The target is an alphaproteobacterial protein containing a TetR-type helix-turn-helix domain, a fold known for binding DNA. The site is a patch of short helices and adjoining loops near its N-terminus, and the binder is a 93-residue minibinder. All structures and binding outcomes here come from a structure prediction model, so they are presumably reasonable guesses, not measurements.

Target sequence: MTSVPLSANDWLDQGLKTLTQSGYTALKAEPLAKAMGVSRGSFYWHFADVGAFHTALLKRWRELSTEQIIANLEQSRNREAPLNVLLRDAFSSRLPVEVAVRSWATVDPAARAAVQAIDKRRLSYIESLLTAAGCPPEAARARAQILYWAFLGFTLSDKPLPKQRRSEFLDELMRIANAPA

Starting binder: MPEKLDLPFEGKTEEEIKRVWKGLKRYFSVAEKREKKEDYDLKALLALMDEEEYKGFKLLAEDLAEELGITVEELKKLSDEEFLELMEKARKQ

The two are predicted to dock like this:
């Protein structure tokens, strides 16, 4: 019986799942290989060591959580302004992987650096959407920061917003985001 | 605990092959020192390669040697160029 061989991305996708479910201490060859049903030797076929895996995992997280989202937004035929589309998407559901990576960053310098780089990338992109919508540069930077803090508060909070209150939240968020400077 | 060999050669780049070889060479160096047991400093060896990595690379060396049709000892003795050539032949099959 043949099965599709595992790719490096299969290992990385399992890594993000394991990180979310069990925390960063489970990001080791043996638990990952066990979860995937293969020998831990197969891990080292793809990754030189656990550190190389962590580096690739953080890069995979950046790609999935930020770069792919930006690329999809810029290729979209959506009639709604790109800023509004981004905000509706970002506040549509909580992201357990975001919590997990930021928890890991409290104890790991490489994860901390990756989070800092992603924060800078995301802030710059939000700022660019604000300036494209006519917001003056200094106001755009400040407003991007405020919107990003709101996203982090939403994502990292323990209590989800009740479903019936979500439209009220989104309406006010859009008003703030699009307010005249 | 199921042990399934999954070493896909197809699509592996030369840079990926070099990374695998670098890890194997590090393993062989550590394994030789651990086998000799003379003036053995466990802390120094664990700083070079921890126990989890060591067991993983040991299994990788055994699995890869079997796949290539050679012994682990023959694998250990390959030059960088010989390893790359052997891996290129295996990749084309």

At the outset, the binder's N-terminal loop runs along target Val38, Ser39 and Ser42, its third helix lies across target Ala29, Gly41 and Tyr44, and several of its side chains gather around target Trp45. Each variant is made from the best design so far, called the reference, and compared with it. Substitutions always refer to the binder.

With L60K+D63T, the binder is predicted to grip the target far worse. Binder Leu60 rests on target Gly41, Tyr44 and Trp45, while Asp63 only grazes target Ser39. The variant has no reliable bound arrangement. Placing a charge against aromatic rings and bare backbone is a plausible cause, though the two substitutions cannot be separated.

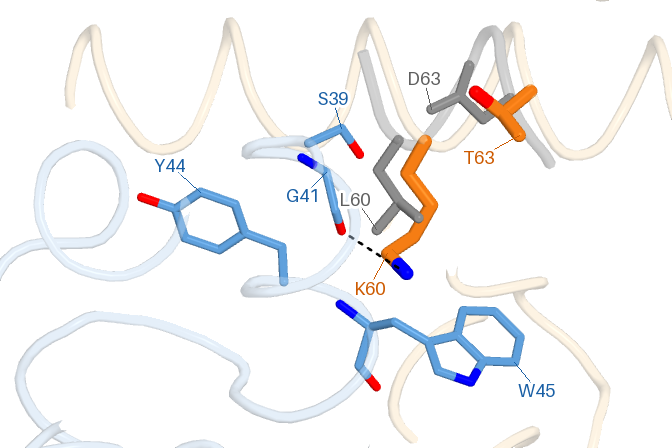
L60K+D63T beside target Ser39, Gly41, Tyr44 and Trp45, with old side chains gray, new ones orange and target residues blue. Each close-up shows one of several predicted models, with close polar atoms joined by dashes; the discussion ignores those that don't recur across predictions.

F9V+E52R is computed to underperform the reference by a wide margin. Binder Phe9 touches target Trp45, and Glu52 hydrogen-bonds to target Tyr44 and the backbone of Glu30. The model cannot place the variant with confidence. Arginine cannot accept hydrogen bonds as a carboxylate does, and valine has less reach than phenylalanine, so either may contribute.

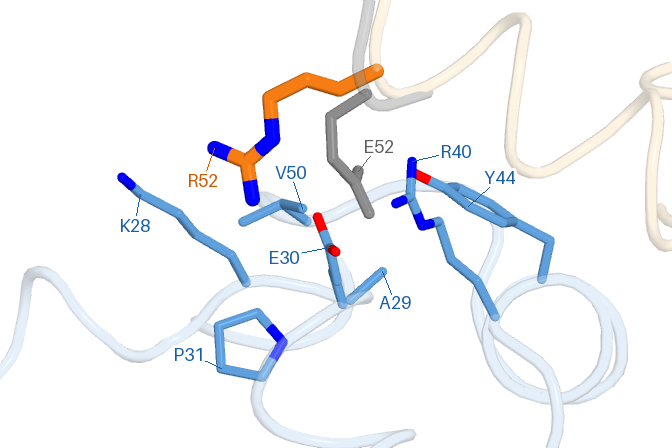
E52R amid target residues including Ala29, Glu30, Arg40 and Tyr44.

The affinity of E3K+F9M is estimated to be higher than that of the reference. Binder Glu3 has no lasting contact, whereas Lys3 lies against target Val38. Met9 keeps the contact with target Trp45, which evidently does not require a ring here. Either change could supply the gain, and both are carried forward.

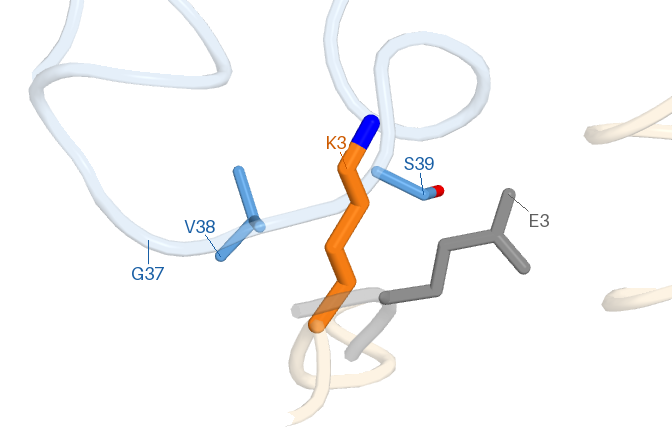
E3K beside target Gly37, Val38 and Ser39.

For K12E+K55N, the predicted affinity declines. Binder Lys12 lies against target Trp45 and hydrogen-bonds to its backbone. Glu12, shorter and unable to donate that bond, does neither, and binder Pro8 and Met9 also lose interactions with Trp45. Meanwhile, Asn55 only brushes target Arg40, against which Lys55 packs. Both long side chains seem useful, but their shares are unknown.

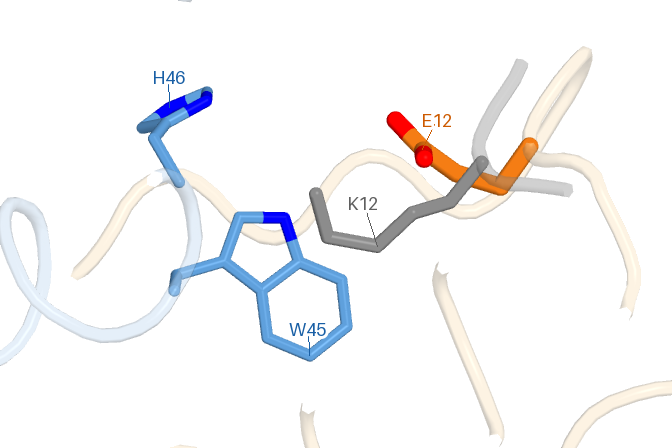
K12E near target Trp45 and His46.

Versus the reference, F57E is modelled as a far weaker binder. Binder Phe57 sits against target Tyr44, and with glutamate there no dependable complex emerges. The likely difficulty is the charge: a carboxylate beside this ring would give up water with little in return.

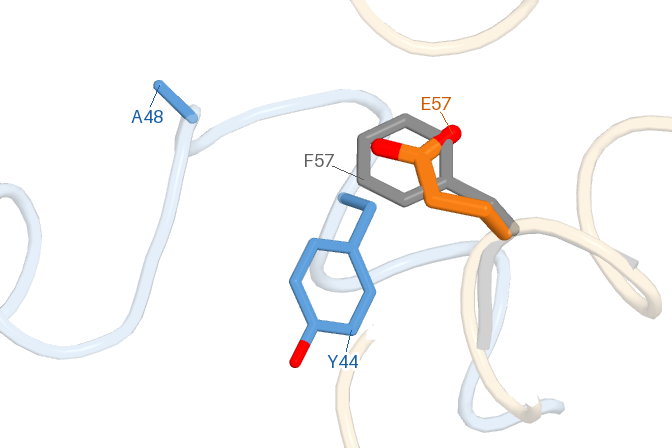
F57E next to target Tyr44 and Ala48.

The predicted grip of E52R+L60M loosens greatly. In the current reference, binder Glu52 forms a salt bridge with target Arg40 and a hydrogen bond with Tyr44, while Leu60 covers target Gly41, Tyr44 and Trp45. Again, the variant finds no convincing placement. Both variants carrying Arg52 fare badly, which suggests that a long positive side chain is unwelcome near Arg40, although neither tests it alone.

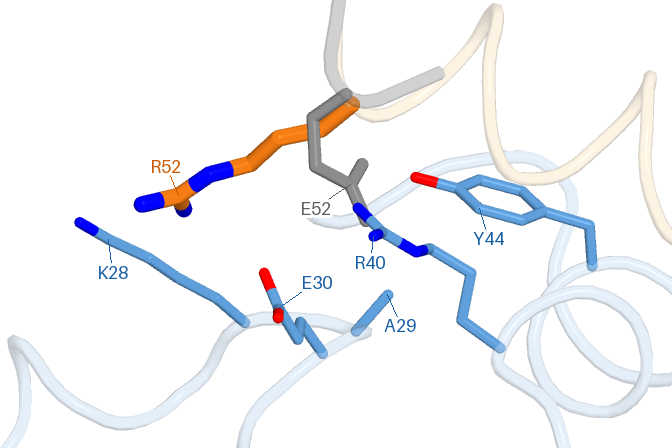
E52R, with the variant laid onto the earlier design's pose, near target Ala29, Glu30, Arg40 and Tyr44.

With K3L, the binder is expected to grip the target about the same. Leu3 spreads over target Gly37, Val38 and Ser39, where Lys3 touches Val38. The wider contact brings no evident benefit, and a positive charge seems unnecessary here. The reference keeps Lys3.

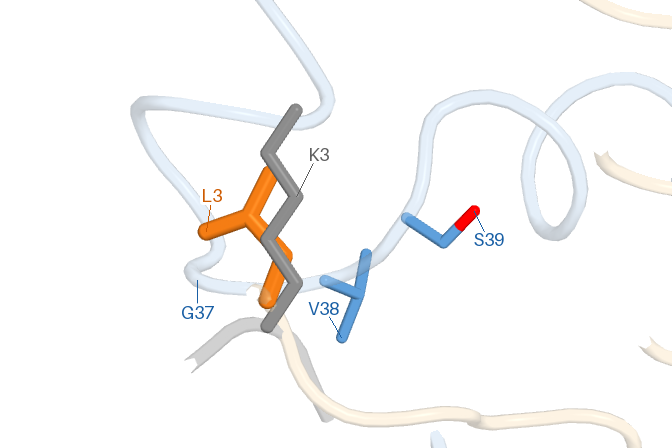
K3L alongside target Gly37, Val38 and Ser39.

L59E outperforms the reference in the prediction. Binder Leu59 hardly reaches target Arg40 and Gly41. Glu59 lies along Arg40, forms a salt bridge with it and hydrogen-bonds to its backbone. An underused hydrophobic residue thus becomes a polar partner suited to its neighbor, which probably explains the gain. This substitution is isolated, so the credit is its own, and it joins the reference.

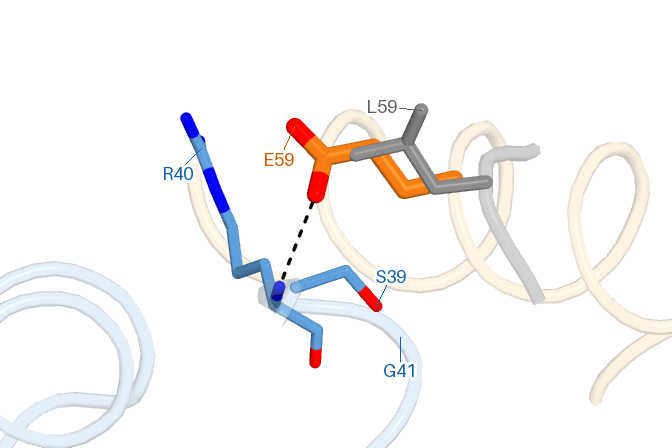
L59E by target Ser39, Arg40 and Gly41.

The affinity of R19K is estimated to be close to that of the reference. Binder Arg19 hydrogen-bonds to the backbone of target Tyr44 and Trp45 and touches Ala48, while Lys19 holds no consistent contact. The contacts do not explain why so little changes, a reminder that a visible hydrogen bond need not contribute much. Arg19 stays.

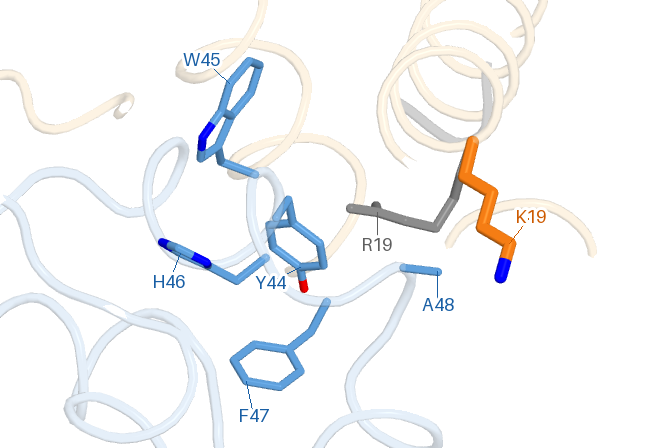
R19K near the target stretch from Tyr44 to Ala48.

For F57M+L60H, the computed affinity declines steeply. Met57 still touches target Tyr44. His60 keeps leucine's neighbors and even adds hydrogen bonds to the backbone of target Gly41 and Tyr44. Elsewhere, binder Arg19 loses contacts and Glu52 approaches the like charge of target Glu30. Perhaps a polar ring fits poorly in leucine's place and shifts the binder, but Met57 may share the blame.

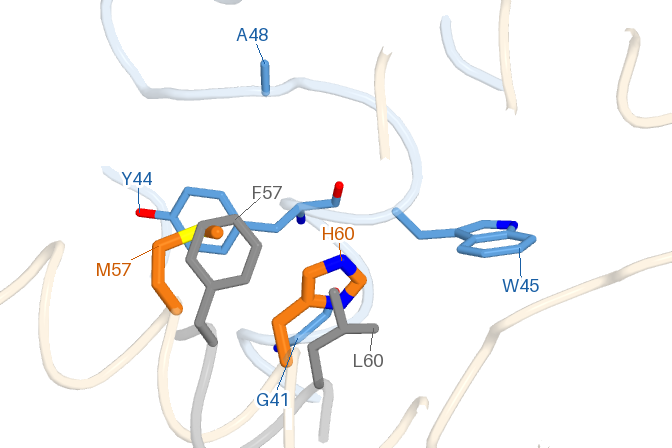
F57M+L60H against target Gly41, Tyr44, Trp45 and Ala48.

Versus the reference, L7Y+P8K is predicted to be an equally good binder. Tyr7 keeps leucine's contact with target Trp45 and also reaches Ser42. Lys8 still touches target Pro5 but gives up proline's packing and backbone hydrogen bond with Trp45. The changes may offset each other, or both may matter little. Neither is retained.

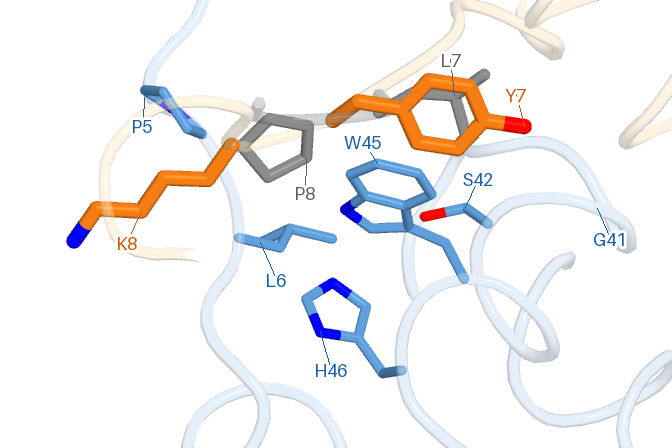
L7Y+P8K among target residues including Pro5, Ser42 and Trp45.

The modelled grip of P8L+G56M loosens drastically. Binder Pro8 sits against target Pro5 and Trp45, while Gly56 lies just within reach of target Arg40, Gly41 and Tyr44. No trustworthy complex is obtained. Since the previous variant tolerates losing proline, suspicion falls on Met56, whose bulk may keep the helix from approaching closely. Leu8 is not ruled out.

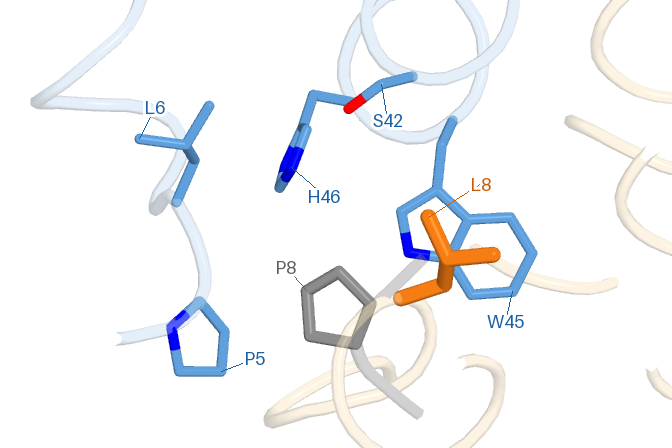
P8L, with the variant laid onto the earlier design's pose, near target Pro5, Ser42 and Trp45.

With V20F, the binder is predicted to grip the target far worse. Like valine, Phe20 touches target Trp45, but binder Lys3 and Lys4 lose their hold on target Ser39, and Lys4 loses its hydrogen bond to target Ser3. The larger ring probably overfills the space by Trp45 and displaces the N-terminal loop. Hydrophobic character is of little use if the size does not fit.

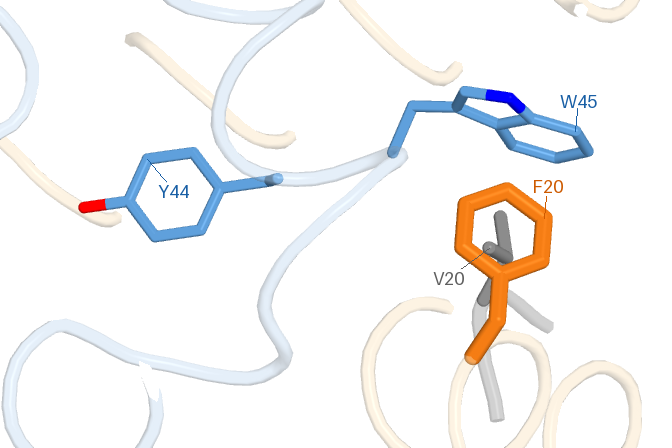
V20F beside target Tyr44 and Trp45.

L5V+E52D is computed to outperform the reference. Val5 lightly touches target Ser39 and Ser42, where Leu5 has no steady partner. Asp52 keeps glutamate's hydrogen bonds to the backbone of target Ala29 and Glu30, but loses the one to Tyr44 and sits near Glu30's negative charge. These contacts do not readily explain the improvement. Both substitutions enter the reference.

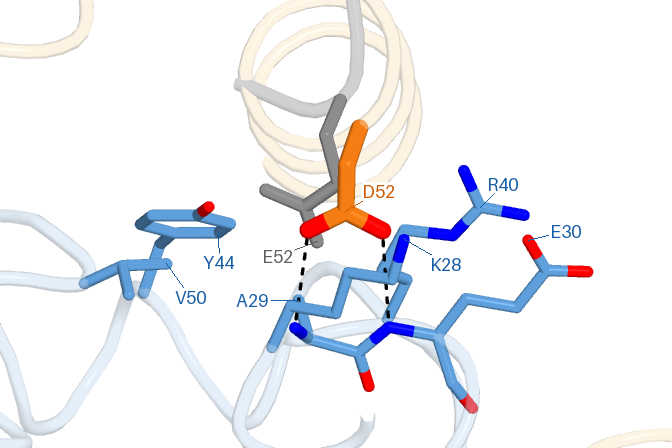
E52D amid target residues including Ala29, Glu30, Arg40 and Tyr44.

The affinity of E53Q+F57Q is estimated to be close to that of the reference. Both glutamines preserve contact with target Tyr44, and Gln53 adds a hydrogen bond to the backbone of target Ala48. In this setting, position 57 can do without a ring, which supports charge as the trouble with F57E, although Gln53 may be compensating. The reference is unchanged.

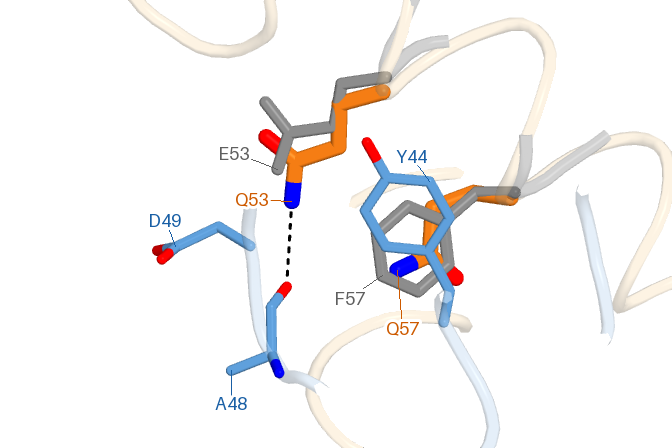
E53Q+F57Q near target Tyr44, Ala48 and Asp49.

The best design overall carries E3K+L5V+F9M+E52D+L59E and is predicted to bind far better than the start, with a confidently modelled interface.

Final binder: MPKKVDLPMEGKTEEEIKRVWKGLKRYFSVAEKREKKEDYDLKALLALMDEDEYKGFKELAEDLAEELGITVEELKKLSDEEFLELMEKARKQ

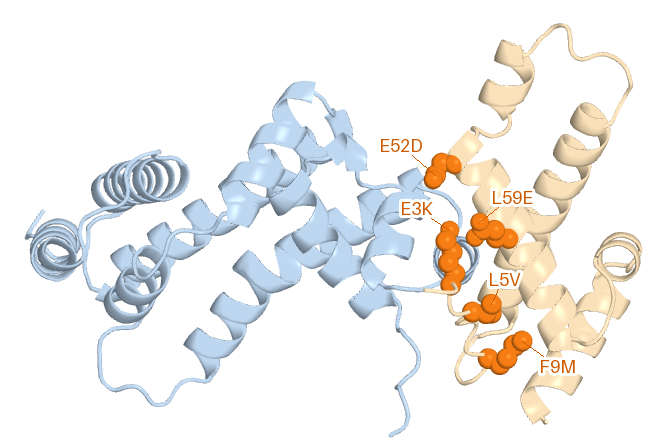
The whole final complex, with the target pale blue, the binder pale orange and side chains that differ from the start as orange spheres.

The predictions favor a binder that fits closely around target Trp45 and Tyr44. Binder Leu7, Pro8, Met9, Val20, Leu64 and Met87 give Trp45 a nonpolar surround, and Lys12 reaches its backbone. Position 20 does better small, and leucine remains the safest choice at 60, over target Gly41 and Tyr44. Position 57 appears to accept phenylalanine or, alongside Gln53, neutral glutamine.

Around this core, the predictions favor glutamate at binder position 59 beside target Arg40, where the backbone hydrogen bond persists in the final model although the salt bridge does not. They also favor an acidic residue at 52 facing the backbone of target Ala29 and Glu30, and an N-terminal loop that stays against target Val38 and Ser39. Binder positions 3 and 19 allow some latitude.

The clearest things to avoid are a bulky ring at binder position 20 and a negative charge at 57. Arginine at 52, bulk at 56, any replacement of Leu60 and the loss of Lys12 or Lys55 also look unfavorable, though that evidence comes only from paired substitutions.